Changing a nanobody against PqqD, one residue at a time

Target, coenzyme PQQ synthesis protein D (PqqD) from Aliiruegeria, possibly one domain of it: MNATYATTDGVLESKLGDETVLLDMESGQYFGLDPVGSFVWHGLKDGKAPAEIIARLSEEFTDVPDSARADVVTFLRELAEKKLISPNA
Starting binder, a nanobody: QVQLQESGGGLVQAGGSLRLSCAASGRTDRIIAMGWFRQAPGKEREFVATIYLIISRTYYTDSVKGRFTISRDNAKNTVYLQMNSLKPDDTAVYYCAARLSFIYDIRRPEDYYYWGQGTQVTVSS

Folding the sequences together gives this model.
Amino acid sequence: MNATYATTDGVLESKLGDETVLLDMESGQYFGLDPVGSFVWHGLKDGKAPAEIIARLSEEFTDVPDSARADVVTFLRELAEKKLISPNA
Amino acid sequence: QVQLQESGGGLVQAGGSLRLSCAASGRTDRIIAMGWFRQAPGKEREFVATIYLIISRTYYTDSVKGRFTISRDNAKNTVYLQMNSLKPDDTAVYYCAARLSFIYDIRRPEDYYYWGQGTQVTVSS
């Protein structure tokens, strides 16, 4: 949770309301990020560690449950599996 | 896995009301959002309403705004769709849907939802 992540070069993004659309130019794949996914993604792009992003969820959103940490960890794993992020050394 | 069971459908006269329920079971602690889609004969399944359980936000398609309200119980295991001022155009099979991930493939969105079996809503004139 203290490591930071780099977003993959060549991923274009566009906002649609509270959501984000990602285009991976190398694979040609399109992904949608819901409002929480969008918040986390932009926190990573700003260089924030996941622990800081999770702490800021309660400032940005109402009624964030205790399970949100596990949900964010699962999401980071999914992003890495899709090669949209990688851990910084 | 997540299982979804809809109830509350039926036949109602135009101007009437119905309340749909969707009970979730299984890995319900992992559900991030729940919602309703509908499919009329000869049409594609369309979004109706969603509630984001983790951030307590609701979204509606334009044609139901002001008439339909999505809500949840405190335990997050059941969501409801209160449908007021029903019109014949609201006639459809209504599907409950749940998502466990913040990310989805835009070209294959149905693969990222768990679906109920649907409940018929019929609005007579």

PqqD is a small protein in the pathway by which bacteria make the redox cofactor PQQ. Residues are numbered straight along each chain as shown, not by an antibody scheme. Every structure and every outcome below comes from a computer model's prediction; nobody has measured binding in the laboratory.

The site on the target joins two surfaces. One is a strand region, with E19, V21, Y30, F31, G32 and L33. The other is helical, with P35, V36 and G37 at one end and D71, F75, E78 and K82 along a second helix. Greasy side chains line the middle, and acidic ones (D18, E19, D34, D63, D71, E78) sit around them. The binder reaches this site mainly with its second and third CDR loops. In CDR2, I54 and I55 lie against greasy residues while R57 forms a salt bridge with the target's D18. In CDR3, F102, I103 and I106 cover the greasy middle, S101 and Y104 make H-bonds, and R99 pairs with the target's D34.

Each mutant below carries one change and is compared with the template, the best design so far. At first, the template is the starting binder.

What happens with I to Y at position 55? This CDR2 residue packs against P35, V36 and F61 of the target, all through greasy contact.
Result: the change is predicted to impair binding by a large margin, so the template stays. Y55 keeps only V36. New H-bonds appear elsewhere, from R107 to the backbone of the target's G28 and from the binder's Y112 to K82, but they don't make up the difference. A likely reason is that the bulkier, partly polar ring fits this greasy spot poorly.

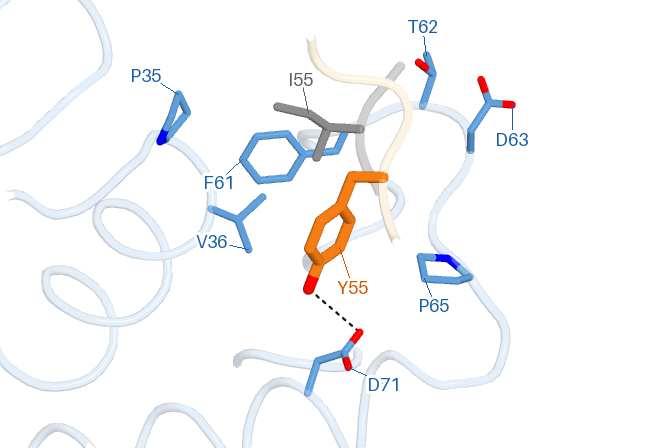
Close-up of I to Y at position 55, with the old side chain in gray, the new one in orange and the target's P35, V36, F61, T62, D63, P65 and D71 in blue. Dashes in these pictures mark polar contacts in a single prediction; the text goes by what most predictions agree on, which may be fewer bonds.

How does Y to H at position 104 fare? In the template this CDR3 residue H-bonds to the target's E19, and it both packs on G32 and shares a backbone-to-backbone H-bond with it.
Result: predicted affinity decreases, and the template is kept. H104 holds on to G32, adding a side-chain H-bond to that residue's backbone, but the link to E19 is gone. So is the salt bridge between the binder's R99 and D34. Losing two contacts with acidic residues probably accounts for the drop.

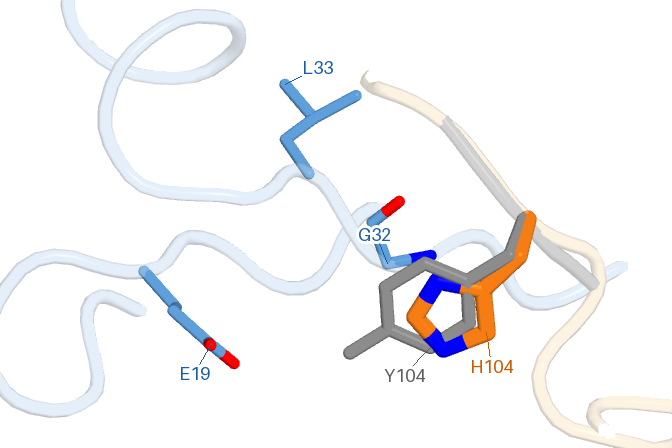
Close-up of Y to H at position 104, with the target's E19, G32 and L33.

Can position 101 take S to Y? S101, in CDR3, is small and makes an H-bond to the target's E78.
Result: there is a large predicted loss, and the template is unchanged. The model settles on no reliable placement for this mutant, so its contacts can't be read. Size is the plausible culprit: a large ring replaces one of the smallest side chains at a spot that is already in contact with the target.

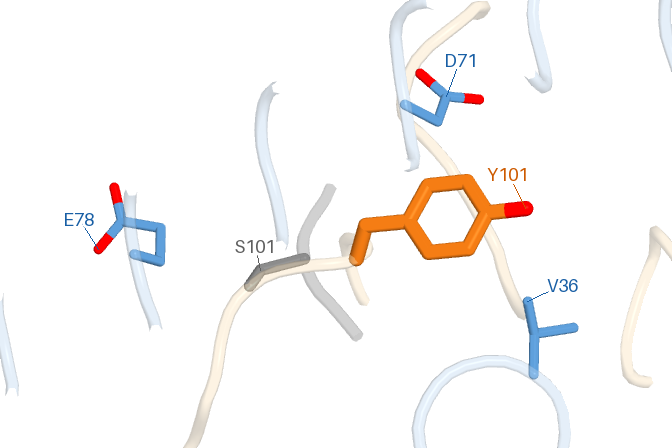
Close-up of S to Y at position 101, with the target's V36, D71 and E78.

What does I to V at position 103 do? I103 sits in CDR3 amid the target's F31, L33, F75, E78 and K82, and the change trims a single carbon.
Result: the mutant is predicted to bind much worse, and the template carries on as before. Again the model gives no dependable pose. V is just as greasy as I, so the likely problem is the lost bulk, which would leave this patch less well filled.

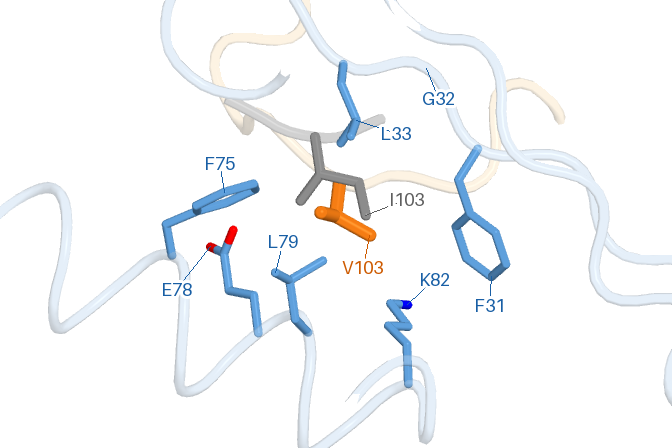
Close-up of I to V at position 103, with the target's F31, G32, L33, F75, E78, L79 and K82.

And I to A at position 55, where the template's I touches P35, V36 and F61?
Result: predicted affinity is lower, though not drastically so, and the template remains. A55 reaches only F61. The neighboring I54 picks up V64, while R107 loses its packing on Y30. The side chain is still nonpolar but probably too short to cover what I covers.

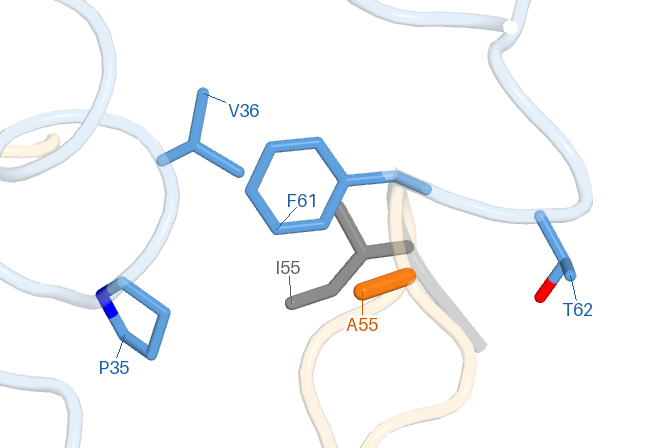
Close-up of I to A at position 55, with the target's P35, V36, F61 and T62.

Suppose position 101 goes from S to D. The H-bond from S101 to the target's E78 is what is at stake.
Result: binding is predicted to be far weaker, and the template holds. No trustworthy pose emerges. D brings a negative charge to a place where S touches a negatively charged residue, so repulsion is a reasonable inference.

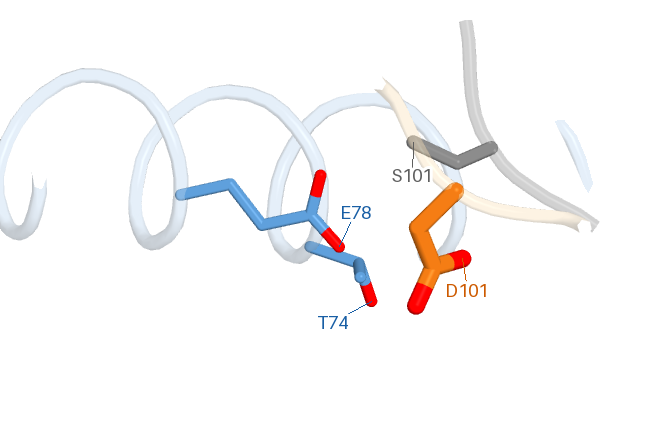
Close-up of S to D at position 101, with the target's T74 and E78.

Does R to N at position 107 matter? R107 lies late in CDR3, and its one listed contact is packing on the target's Y30.
Result: predicted affinity hardly moves, and the template is retained. N107 only grazes Y30. The shorter side chain gives up most of that contact at little cost, which suggests that the contact contributes little.

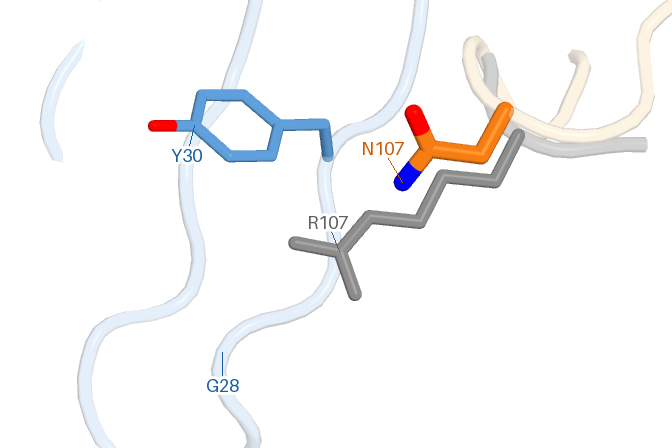
Close-up of R to N at position 107, with the target's G28 and Y30.

What about I to T at position 103, which sits against F31, L33, F75, E78 and K82?
Result: this is another large predicted loss, with the template left in place. The pose is too uncertain to interpret. T is both smaller than I and more polar, and either trait would be expected to weaken a contact with F31, L33 and F75.

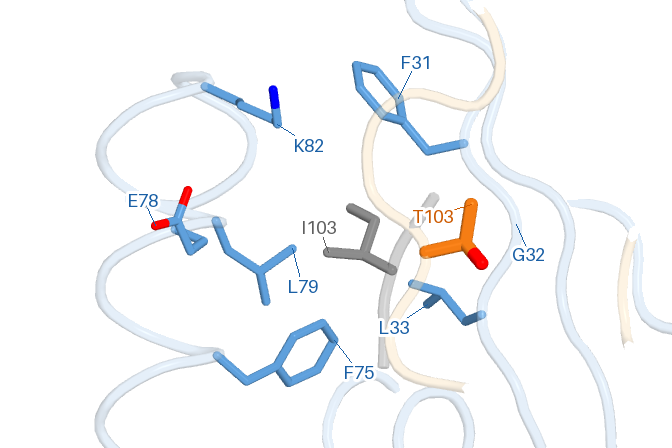
Close-up of I to T at position 103, with the target's F31, G32, L33, F75, E78, L79 and K82.

Is there room for D to W at position 105? D105, in CDR3, comes only marginally close to the target's Y30.
Result: the change is predicted to impair binding severely, so the template does not change. With no reliable pose, the contacts can't explain the result. The bulk of W, placed between the contact residues Y104 and I106, may disturb the loop.

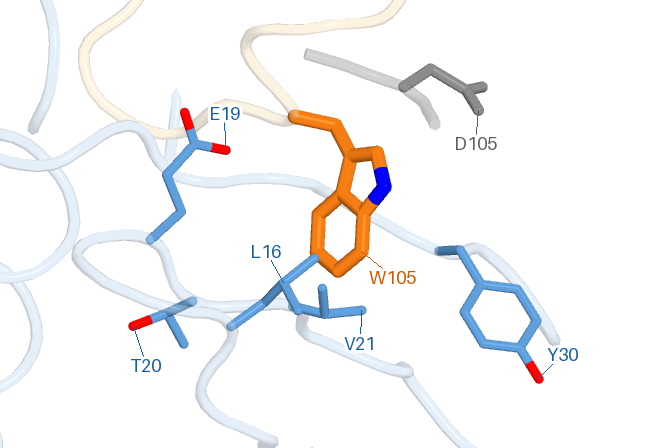
Close-up of D to W at position 105, with the mutant laid onto the template's pose, and the target's L16, E19, T20, V21 and Y30.

How does I to V at position 55 compare? The I packs on P35, V36 and F61.
Result: predicted affinity is about level with the template, which is kept. V55 still packs on V36 and F61 and gives up only P35. A slightly smaller branched, greasy side chain seems to do nearly the same job here.

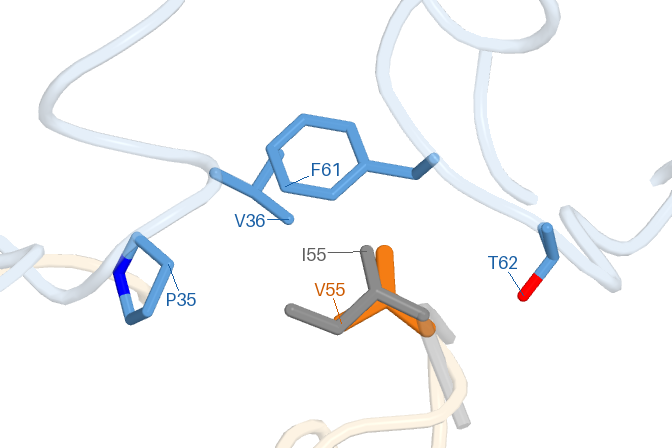
Close-up of I to V at position 55, with the target's P35, V36, F61 and T62.

What follows from Y to N at position 52? This CDR2 residue makes an H-bond to the target's E19 and packs on D34 and P35.
Result: the change is predicted to improve binding, and the mutant becomes the new template. N52 makes fewer contacts than Y52 did, but one of them is an H-bond to D34. A compact polar side chain may suit that acidic residue, although the contact list alone doesn't show why the exchange pays off.

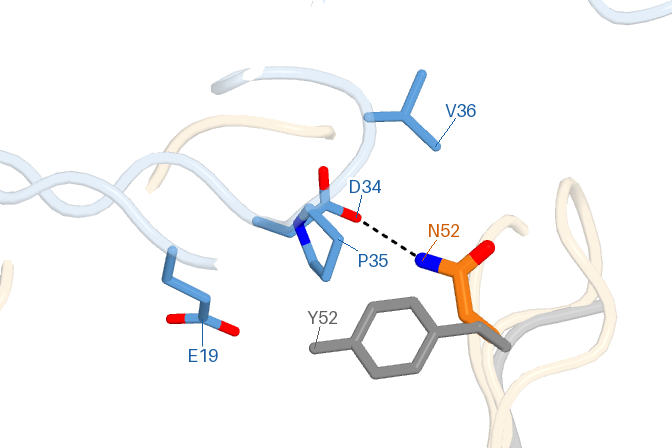
Close-up of Y to N at position 52, with the target's E19, D34, P35 and V36.

With N52 now in the template, what does Y to G at position 104 do? Y104 still offers its H-bond to E19 and its hold on G32.
Result: predicted affinity falls steeply, and the N52 template stays. G104 has only backbone H-bonds, to G32 and D34. Nearby, R99 no longer packs on D34, I103 loses L33, and I106 trades V21 for contacts with E19. D105 also ends up close to E19, which has the same charge. Without a side chain, position 104 can't supply the contacts that Y makes.

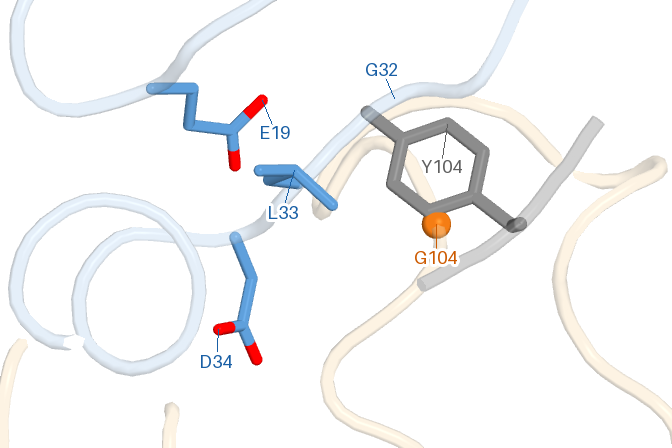
Close-up of Y to G at position 104, with the target's E19, G32, L33 and D34.

Will position 103 accept I to F? I103 packs on F31, L33, F75, E78 and K82.
Result: there is no real predicted gain or loss, and the template is kept. F103 keeps all five contacts and adds L79 and L84, and Y104 newly packs on E19 and L33. Against that, I106 loses its backbone H-bond with Y30 and its packing on F31. The larger ring seems to suit the greasy patch, with the losses next door perhaps cancelling the benefit.

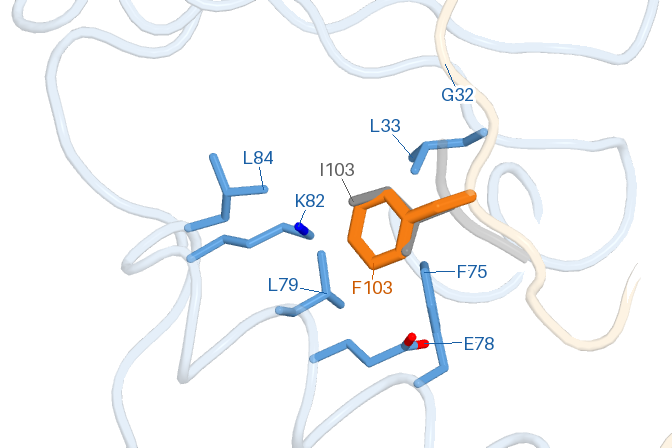
Close-up of I to F at position 103, with the target's G32, L33, F75, E78, L79, K82 and L84.

What if I becomes R at position 106? This CDR3 residue packs on V21, Y30, F31 and G32 and shares a backbone-to-backbone H-bond with Y30.
Result: the mutant is predicted to bind far worse, and the template survives. R106 forms a salt bridge with the target's E19, but all the earlier contacts go. One charge pair apparently can't replace a greasy side chain on a largely greasy surface.

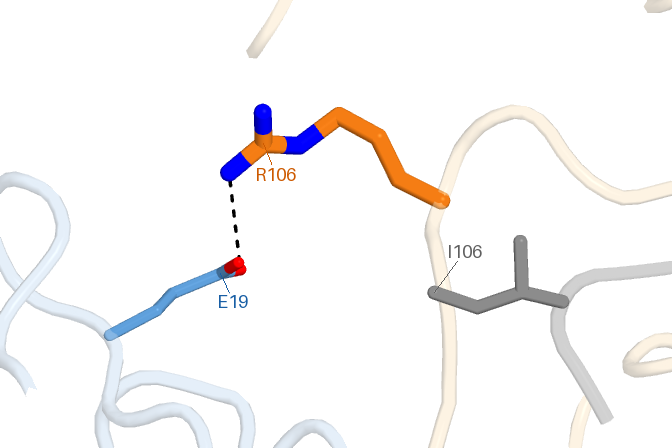
Close-up of I to R at position 106, with the old binder laid onto the new pose, and the target's E19.

Can P to I at position 109 have any effect? P109 sits near the end of CDR3 and has no lasting contact with the target.
Result: predicted affinity increases, and I109 joins N52 in the template. The new side chain doesn't settle against the target either, so direct contacts don't explain the gain. Replacing P, which restricts the backbone, may alter how the loop holds itself, but that is only a possibility.

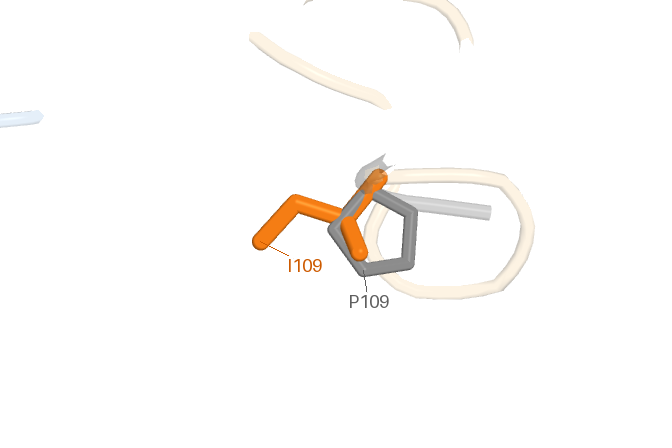
Close-up of P to I at position 109, where no target residue is close enough to be drawn.

Now Y to T at position 104: can a small side chain with a hydroxyl stand in for the Y that meets E19 and G32?
Result: a large loss is predicted, and the template is unaltered. No dependable pose is found. T has a hydroxyl, as Y does, but is much shorter and has no ring, so it probably can't span the same distance.

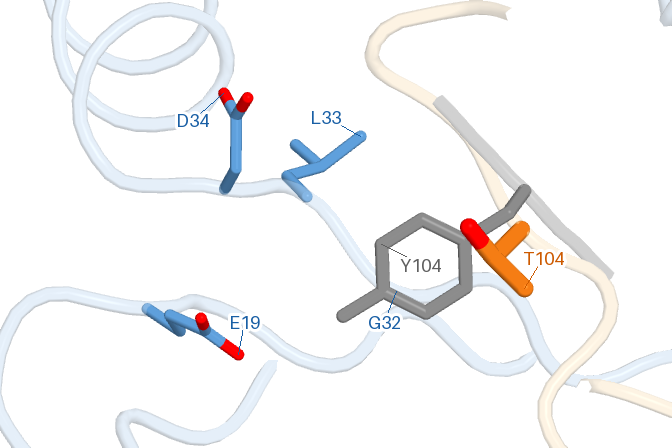
Close-up of Y to T at position 104, with the target's E19, G32, L33 and D34.

What does R to D at position 30 bring? R30, in CDR1, comes just within reach of the target's D71 and T74.
Result: predicted affinity is essentially unchanged, and the template stays. D30 has no steady contact with the target. Reversing the charge near D71 might be expected to hurt, but R30 was so loosely engaged that little seems to depend on it.

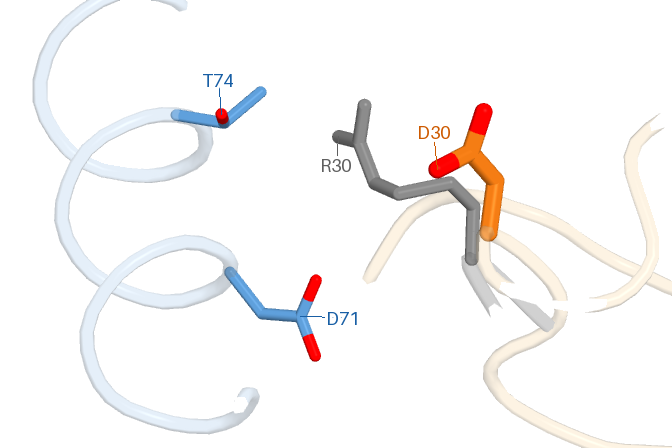
Close-up of R to D at position 30, with the target's D71 and T74.

Finally, how does I to Y at position 54 do? I54, in CDR2, packs on V36 and P65.
Result: predicted affinity is lower, and the template is not replaced. Y54 actually gains contacts, packing on A68 and D71 as well and making an H-bond to D71. S56 also gains an H-bond to D63. Yet I32 loses D71, R57 loses F61, and I55 swaps V36 for P35. The larger ring may be pushing its neighbors out of place.

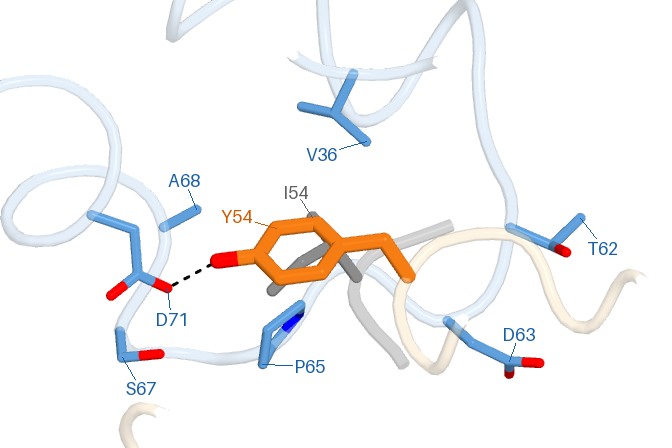
Close-up of I to Y at position 54, with the target's V36, T62, D63, P65, S67, A68 and D71.

The best design overall is therefore the starting binder with two changes, Y to N at position 52 and P to I at position 109. Together they give a large predicted gain over the start.

Final binder: QVQLQESGGGLVQAGGSLRLSCAASGRTDRIIAMGWFRQAPGKEREFVATINLIISRTYYTDSVKGRFTISRDNAKNTVYLQMNSLKPDDTAVYYCAARLSFIYDIRRIEDYYYWGQGTQVTVSS

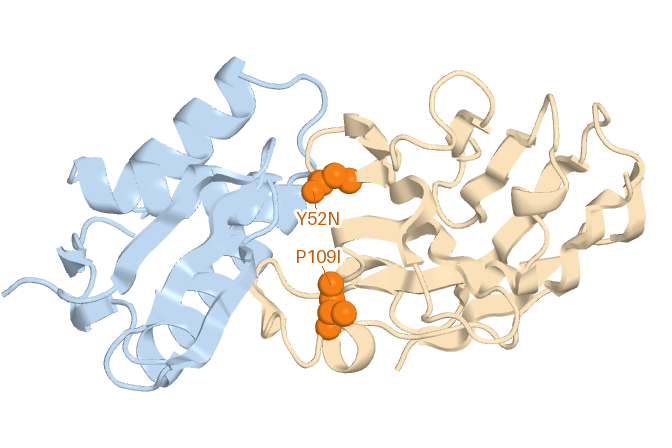
The whole final complex, with the target in pale blue, the binder in pale orange and the side chains that differ from the start as orange spheres.

What does this target want from a binder? The predictions favor a greasy center. Position 103 needs a large nonpolar side chain against F31, L33 and F75: I and F do about equally well, while V and T fall far short. Position 55 favors a branched, greasy residue, I or V, over the short A or the bulky Y. Position 106 favors I over R, and position 54 favors I over Y, even though Y makes more contacts there.

Around that center, polar groups need the right size and charge. Position 104 favors Y, which reaches E19 and holds G32; H is worse, and G and T are much worse. Position 101 favors a small, uncharged S beside E78, with neither the bulk of Y nor the negative charge of D. Position 52 favors N, which meets D34. R57 and R99 form salt bridges with D18 and D34 in the final design, and neither was varied, so their importance is inferred from the contacts alone.

At the edges, positions 30 and 107 tolerate the changes tried. Position 105 does not tolerate W, and position 109 favors I over P for reasons the contacts don't reveal. The things to avoid, then, are undersized or polar side chains in the greasy center, negative charge beside E78, and the assumption that more contacts always mean better predicted binding.